# Review of a minibinder interface with a G39P N-terminal domain-containing protein

Target sequence: MITKTLAAEIIGYLAGCGVLNVKGENQALIWADYLNHAGENITEALKSDVEAATRNLVLTWQNSREYAPRISPEALAHEIRKIQAARLNAVENAAPENSRINPPENPDSYVTWEKTRRFLIAVKALPVETAEREALTKARQISKLPAQRSEK

Starting binder sequence: SSEENLSPEQRSDRTALKILAGAKKVFEQAGFEFTAESIISIVRLGFGDRDGEVEAKLRQAIEESEEGDVEEVLERYAELAAEAEEEEEEE

Predicted starting complex, target first:
């Protein structure tokens, strides 16, 4: 959840760094609205990831040689997703034998389990074992719904 | 000193003052109250939990200022930053 206050803080930081012009009284509202509709990865992002992504925008802007990159809420969302993806990749590359330790026994639940597992690792930064257990709980809940129990 | 060789702490303090001035302007334009809590949140955004010297000076400035007077907080913070800079130069 990106609050209007957090959006204002982000804009203030970027303006203070000289990479963003303050545009008017609705700027923070527009940024918060965009980010809150940019998908679950953004709305459920860790505040620390939002902060790191904001700093990355400044670094990217400062390293541009021809044209300053456009600083926008879309660019911020992109940087947040990059941090989340990097976290997941680091986990899966560092110790593959410690991954997928607790898969569901029912193969019909595997897709839901894996999607949830990846979300909890990437977005919520949960330890692998915790993420797999929580994903299993969710996969079992969904398999009880009529739509998820299309068979038998 | 008029030199461009700022210490890491001096760079952080000057950056923090600039950021807080910009954020205050954004808050005013958005109609949000700019408070001591706002100051701490913004500093944590820019410097994270790893750089405690800026936050520590700001918390001291808040404690030494009239409650709710964020302009006094920023002035007092600038004073604390200047005092730290003088101590470094004397040694």
């Amino acid at each position: 959840m990106i609050t209007k206050t957090l959006a204002a803080e982000i804009i203030g930081y970027l303006a203070g760094c000289g990479v963003l012009n303050v545009k008017g009284e609705n700027q923070a509202l527009i940024w918060a609205d965009y980010l809150n509709h940019a998908g679950e990865n953004i709305t459920e992002a860790l505040k620390s990831d939002v902060e790191a992504a904001t700093r990355n925008l400044v670094l990217t802007w400062q390293n541009s040689r021809e044209y300053a990159p456009r600083i926008s809420p879309e660019a911020l969302a992109h940087e947040i997703r990059k941090i989340q993806a990097a976290r997941l990749n680091a986990v899966e590359n560092a110790a593959p034998e410690n991954s997928r330790i607790n898969p569901p026994e029912n193969p019909d639940s595997y897709v839901t389990w894996e999607k949830t597992r990846r979300f909890l690792i990437a977005v919520k930064a949960l330890p692998v074992e915790t993420a797999e257990r929580e994903a299993l709980t969710k996969a079992r809940q969904i398999s009880k719904l009529p739509a998820q129990r299309s068979e038998k | 000193s008029s030199e461009e060789n700022l210490s890491p702490e001096q760079r952080s303090d000057r950056t923090a003052l600039k950021i807080l001035a910009g954020a205050k302007k954004v808050f005013e334009q958005a109609g949000f109250e700019f408070t001591a809590e706002s100051i701490i949140s913004i500093v944590r955004l820019g410097f994270g939990d790893r750089d405690g010297e800026v936050e520590a000076k700001l918390r001291q400035a808040i404690e030494e200022s009239e409650e709710g007077d964020v302009e006094e907080v920023l002035e007092r913070y600038a004073e604390l930053a200047a005092e730290a800079e003088e101590e470094e130069e004397e040694e």

The target is the replicative helicase inhibitor G39P N-terminal domain-containing protein of Varibaculum cambriense, and the binder is a 91-residue miniprotein. The site centers on the target helix running from K4 to C17. From binder helix 1, I19 lies against target Y13, G16 and C17, A23 against target G12, V26 against target A8, I11, G12 and V22, and F27 against target T5, A8 and E9. Binder F32, in the following loop, covers target K4 and A8. From binder helix 2, I42 meets target E9, while L45 reaches between target E9, I10 and Y13 on one side and E51 and T54 on the other.

All structures and effects described here are computed predictions, and none rests on a binding measurement. Each step makes one or more replacements in the parent sequence, meaning the best binder so far, and is judged against it.

## Helix 2 and the target surface around E9

Step 1 replaces A with I at position 30, L with M at position 45, G with A at position 46 and A with E at position 56, a set predicted to be very helpful. In helix 1, binder A30 only grazes the target, whereas I30 rests against target A8, G24 and E25. In helix 2, M45 keeps the contacts of the leucine, and A46 adds a methyl group against target Y13. Binder E56, in helix 3, has no lasting contact. Binder S38 gains a hydrogen bond to target E9, although binder I19 and V26 lose some packing. Added nonpolar contact plausibly explains the gain, but no single replacement can be credited. All four are carried forward.

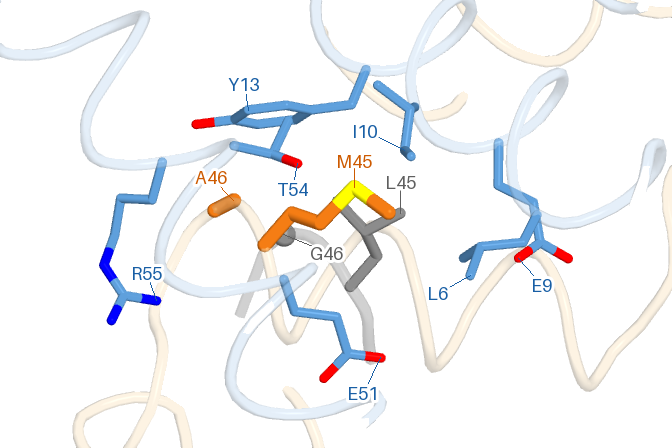
L to M at position 45 and G to A at position 46 near target Y13, E51 and R55, with old side chains gray, new ones orange and target residues blue. Throughout, dashed lines are the polar contacts of just the one model drawn; the description keeps to bonds found in a majority of the models.

Step 2, S to T at position 41, is computed to be favorable. The binder serine hydrogen bonds to target E9 and K47. Threonine keeps the bond to K47 and packs against both residues, so its extra methyl group probably improves the fit while the hydroxyl still has a partner. Binder I30 loses touch with target G24. T41 joins the parent sequence.

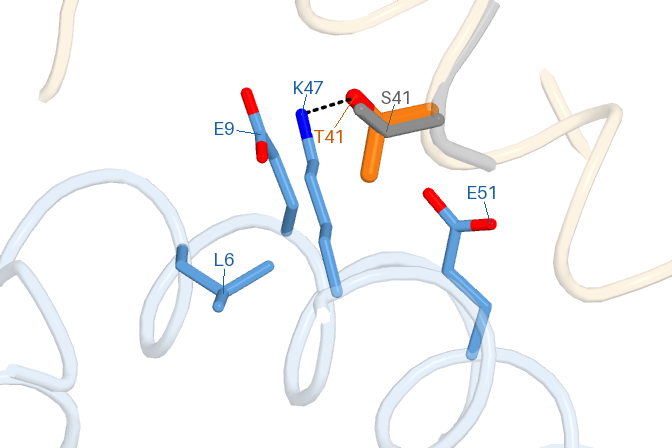
S to T at position 41, beside target E9, K47 and E51.

## Helix 1, the loop and their neighbors in helix 2

Step 3 combines A to N at position 23, F to M at position 27, F to W at position 32 and M to T at position 45, and is predicted to be very harmful. Binder N23 and W32 form hydrogen bonds to the target backbone at Y13 and E25, respectively, and binder M27 keeps the old contacts. However, position 23 no longer packs against target G12, and the shorter T45 misses target E9 and I10. Binder I19, V26 and I42 also lose contacts. The new bonds apparently do not repay the lost packing, and the parent sequence stays.

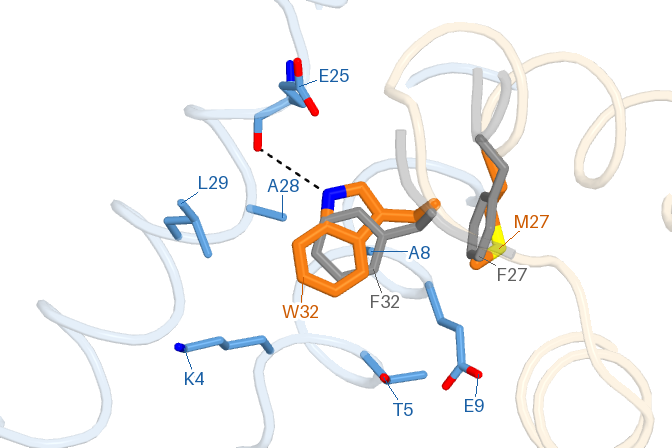
F to W at position 32 and F to M at position 27, with target K4, A8, E9 and E25.

Step 4 is Q to H at position 29, I to L at position 30, F to T at position 32 and I to V at position 42, together computed to be unfavorable. Binder H29 remains peripheral, L30 adds target I11, and V42 retains target E9 and Y13. The visible loss is in the loop, where T32 keeps target A8 but gives up K4, T5 and A28. That uncovered surface may be the cost, and the set is dropped.

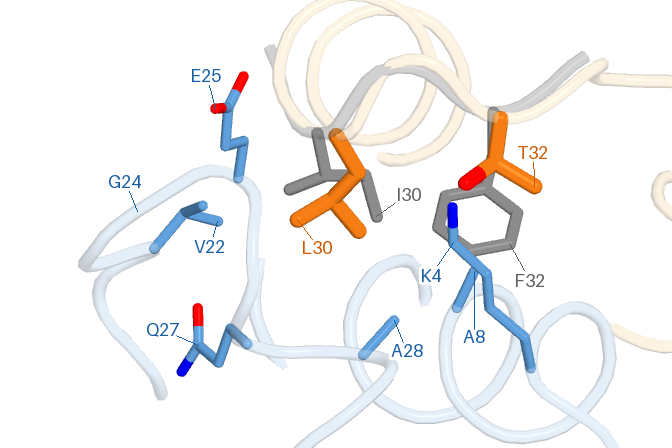
I to L at position 30 and F to T at position 32, with target K4, A8 and A28.

In step 5, Q to R at position 29 and S to Q at position 38 are predicted to be very harmful. Binder R29 hardly reaches the target, and Q38 bonds to target E9 as serine does, so the direct contacts explain little. Binder F32, T41 and I42 lose packing against target T5, K47 and E9, respectively, which suggests that the longer side chains disturb the surrounding fit. Neither is kept.

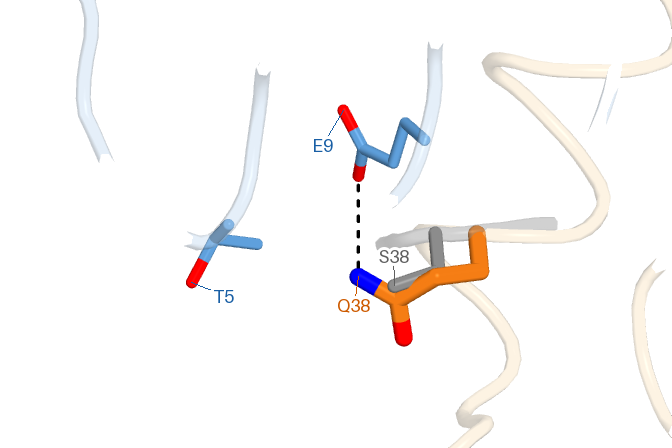
S to Q at position 38, next to target T5 and E9.

## Around target Y13 and K47

Step 6 pairs M to I at position 45 with A to G at position 46 and is predicted to be harmless, though it brings no gain. Binder I45 trades target E9 for R55 while holding I10, Y13, E51 and T54. Binder G46 leaves target Y13, but its backbone bonds to target R55. These exchanges seem to balance, and the parent sequence is unchanged.

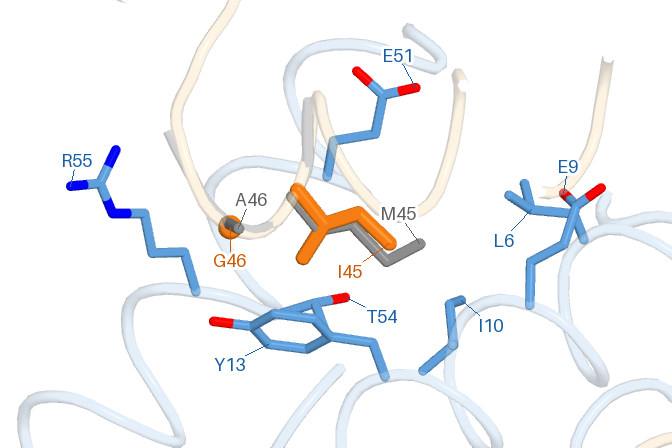
M to I at position 45 and A to G at position 46, among target I10, Y13, T54 and R55.

Step 7, I to V at position 19 with A to P at position 23, is computed to be unfavorable. The shorter V19 keeps target Y13 but loses C17. Binder P23 still covers target G12, yet proline lacks a backbone amide hydrogen and may strain helix 1. New contacts elsewhere, including a salt bridge from binder R44 to target E51, do not rescue the pair.

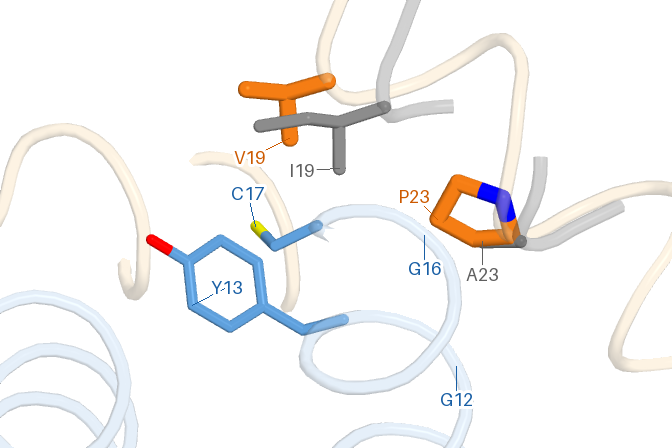
A to P at position 23 and I to V at position 19, facing target G12, Y13 and C17.

The lone replacement in step 8, I to S at position 42, is predicted to be very harmful. Isoleucine lies against target E9 and Y13, whereas serine only skims Y13. Binder I19 and A23 also lose target C17 and G12, although binder E37 gains a salt bridge to target K47. Nonpolar bulk at position 42 appears to help seat both binder helices, and I42 stays.

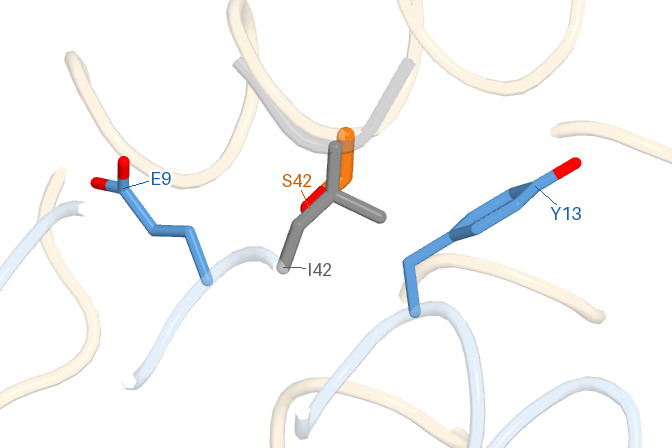
I to S at position 42, with target E9 and Y13.

Step 9 makes E to Y at position 37 and T to Y at position 41, and the result is computed to be strongly unfavorable. Binder position 37 remains at the edge of the site. Y41 spreads onto target L6 and E51 but loses the hydrogen bond to K47, and binder I42 comes off target E9. The ring may be too large for the place threonine fills, though it is not tested alone. Both are discarded.

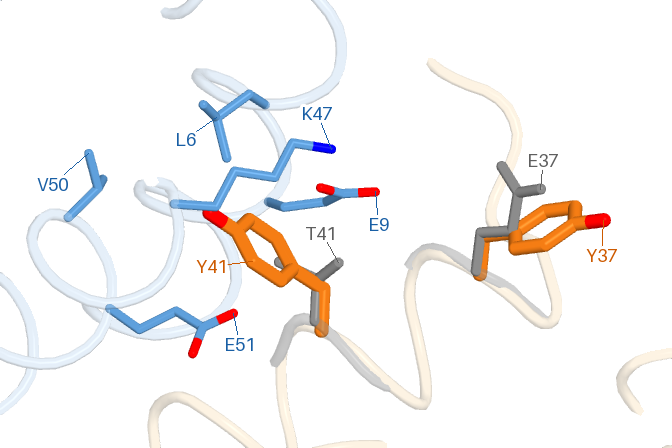
T to Y at position 41 and E to Y at position 37, near target L6, E9, K47 and E51.

## Across both binder helices

In step 10, V to R at position 26, F to Y at position 32, T to V at position 41 and A to T at position 46 are together predicted to be very harmful. Binder R26 moves from target G12 and V22 to A15, Y32 loses target T5, and V41 has no hydroxyl for target K47. Binder T46 exchanges packing against target Y13 for a backbone bond to R55. Despite new polar contacts from helix 2, binder I19 and A23 lose their packing, suggesting that helix 1 is displaced. The parent sequence stands.

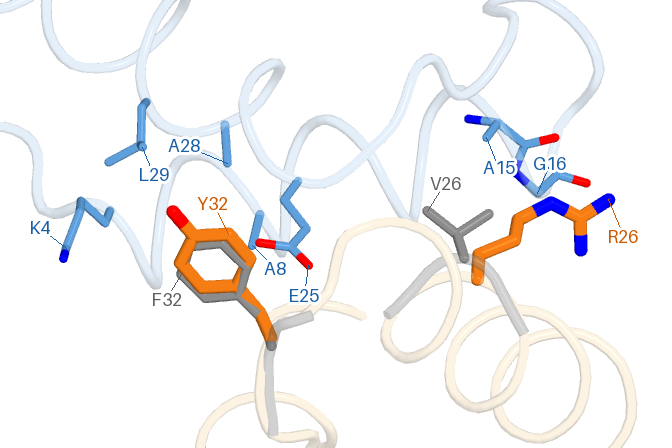
F to Y at position 32 and V to R at position 26, with target K4, A8, A15 and A28.

Step 11 brings T to S at position 41, R to K at position 44, M to L at position 45 and R to E at position 50, and is computed to be strongly unfavorable. In the parent sequence, binder R44 and R50 sit near the like charges of target K47 and R55, so a glutamate at position 50 might be expected to help. The variant cannot be placed reliably on the target, however, so contacts offer no explanation. It is set aside.

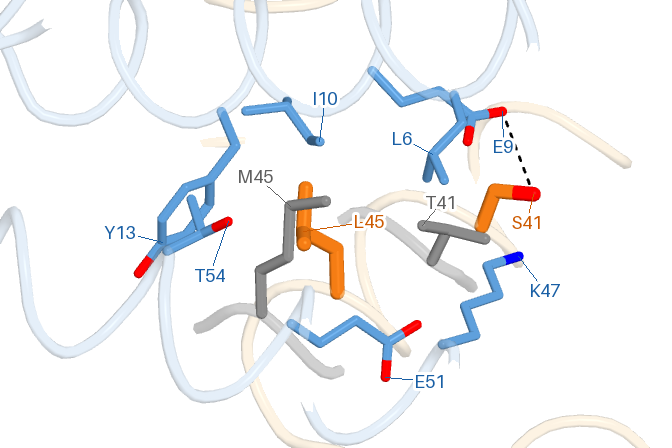
M to L at position 45 and T to S at position 41, with target E9, Y13, K47 and E51.

## Target G12 and the loop from V22 to N26

Step 12, F to Y at position 27 and I to Y at position 30, is predicted to be very harmful. Binder Y27 only brushes target A8 and E9, where phenylalanine packs. Y30 leaves target A8 for V22, G24 and E25, bonding to the V22 backbone. Meanwhile binder V26 loses target G12, and binder F32 loses target K4 and T5. Reaching the loop this way seems to cost the fit along the target helix, and neither tyrosine is kept.

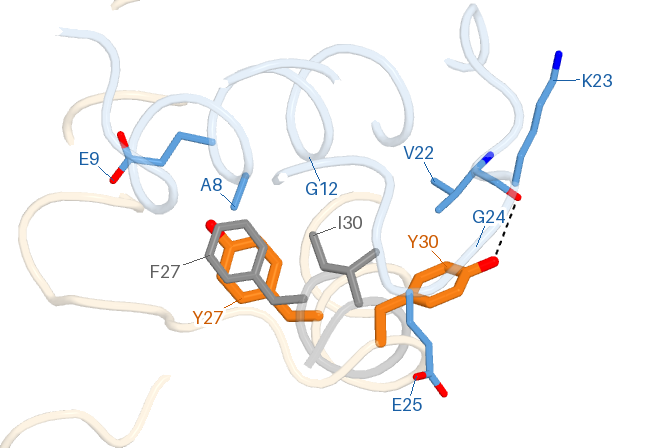
I to Y at position 30 and F to Y at position 27, with target A8, E9, V22 and E25.

For step 13, A to L at position 23 and V to R at position 26 are computed to be strongly unfavorable. Binder L23 scarcely meets target G12, and R26 abandons target G12 and V22 for A15 and G16. Glycine allows helices to approach closely, and large side chains opposite it probably prevent that approach. The parent sequence is retained.

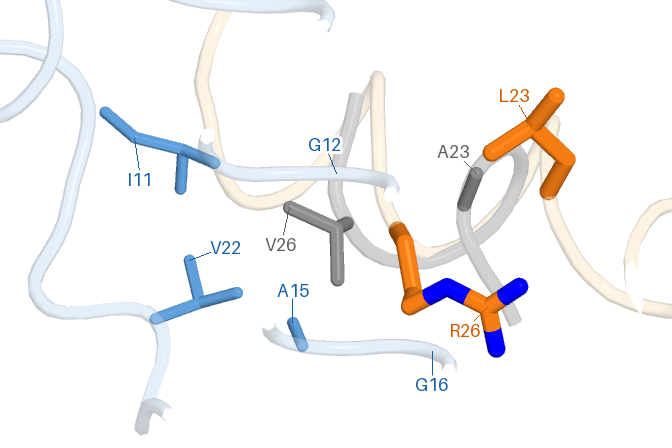
V to R at position 26 and A to L at position 23, opposite target G12, A15 and V22.

Step 14 joins A to S at position 23 with I to L at position 30 and is predicted to be harmless, about level with the parent sequence. Binder S23 stays against target G12 and bonds to its backbone, consistent with a preference for small residues here. L30 keeps target A8 and adds I11. With no clear gain, neither is carried forward.

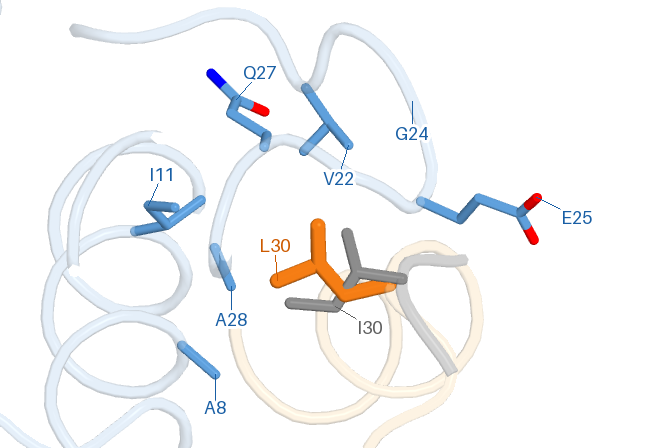
I to L at position 30, near target A8, I11 and V22.

In step 15, I to Q at position 30 and F to V at position 32 are predicted to be helpful. Where binder I30 touches target A8, Q30 lies against target I11, E25, Q27 and A28 and hydrogen bonds to the backbone of G24, Q27 and A28. Its amide can both donate and accept, which suits exposed backbone. Binder Q29 also gains bonds to the target backbone at V22 and G24. V32 holds target K4, T5 and A8 but releases A28, perhaps making room for the glutamine. The two effects are not separated, and both replacements enter the parent sequence.

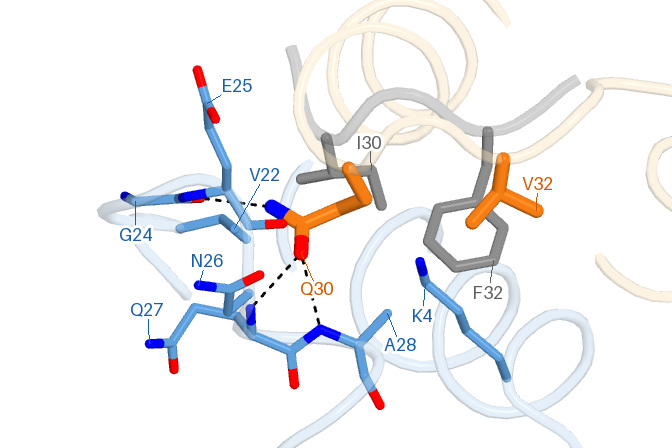
I to Q at position 30 and F to V at position 32, with target K4, G24, Q27 and A28.

Step 16, V to H at position 26 and F to S at position 47, is computed to be strongly unfavorable. Binder H26 keeps target I11, G12 and V22 and adds A8, but binder Q29 loses its bonds to the target loop. Position 47 only grazes target R55 before and after. Histidine may crowd the loop, or losing phenylalanine may weaken the binder's own fold. Neither is adopted.

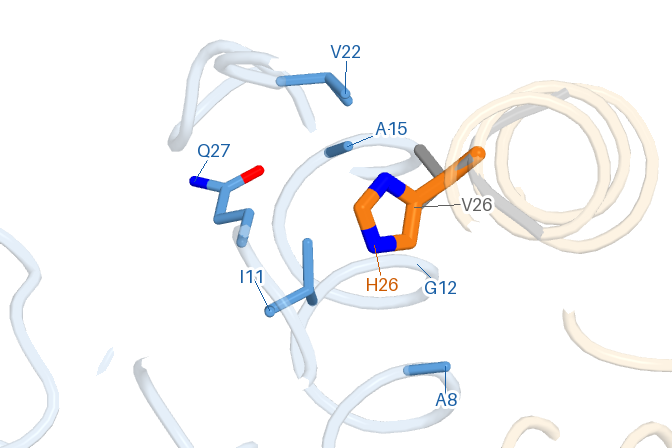
V to H at position 26, among target A8, I11, G12 and V22.

## The interface as a whole

The best design comes from step 15. It is predicted to be far better than the start, and its interface is modelled with confidence. It differs from the start by Q30, V32, T41, M45, A46 and E56.

Final binder sequence: SSEENLSPEQRSDRTALKILAGAKKVFEQQGVEFTAESIITIVRMAFGDRDGEVEEKLRQAIEESEEGDVEEVLERYAELAAEAEEEEEEE

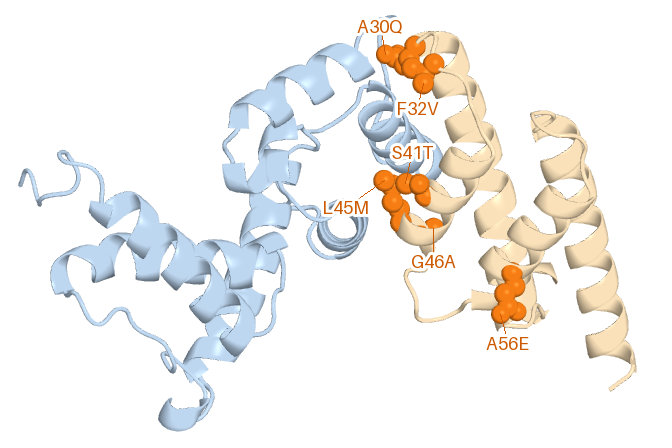
The final complex, with the target pale blue, the binder pale orange and side chains that differ from the start as orange spheres.

The predictions favor close nonpolar packing along the target helix from K4 to C17. Binder I19, I42, M45 and A46 surround target Y13, binder F27 and V32 cover the region of target A8, and a small residue at position 23 sits with V26 over target G12. The evidence is most direct for I42, while position 45 appears to accept methionine or isoleucine.

At the edges, they favor polar groups with specific partners: binder S38 for target E9, binder T41 for target K47, and binder Q29 and Q30, accompanied by V32, for the target backbone between V22 and A28.

They disfavor serine at position 42. From combined replacements, and so less certainly, they also disfavor bulk or proline at position 23, large polar residues at position 26, and tyrosine at positions 27, 30 and 41. In these models, a new hydrogen bond or salt bridge seldom makes up for lost packing around target G12 and Y13.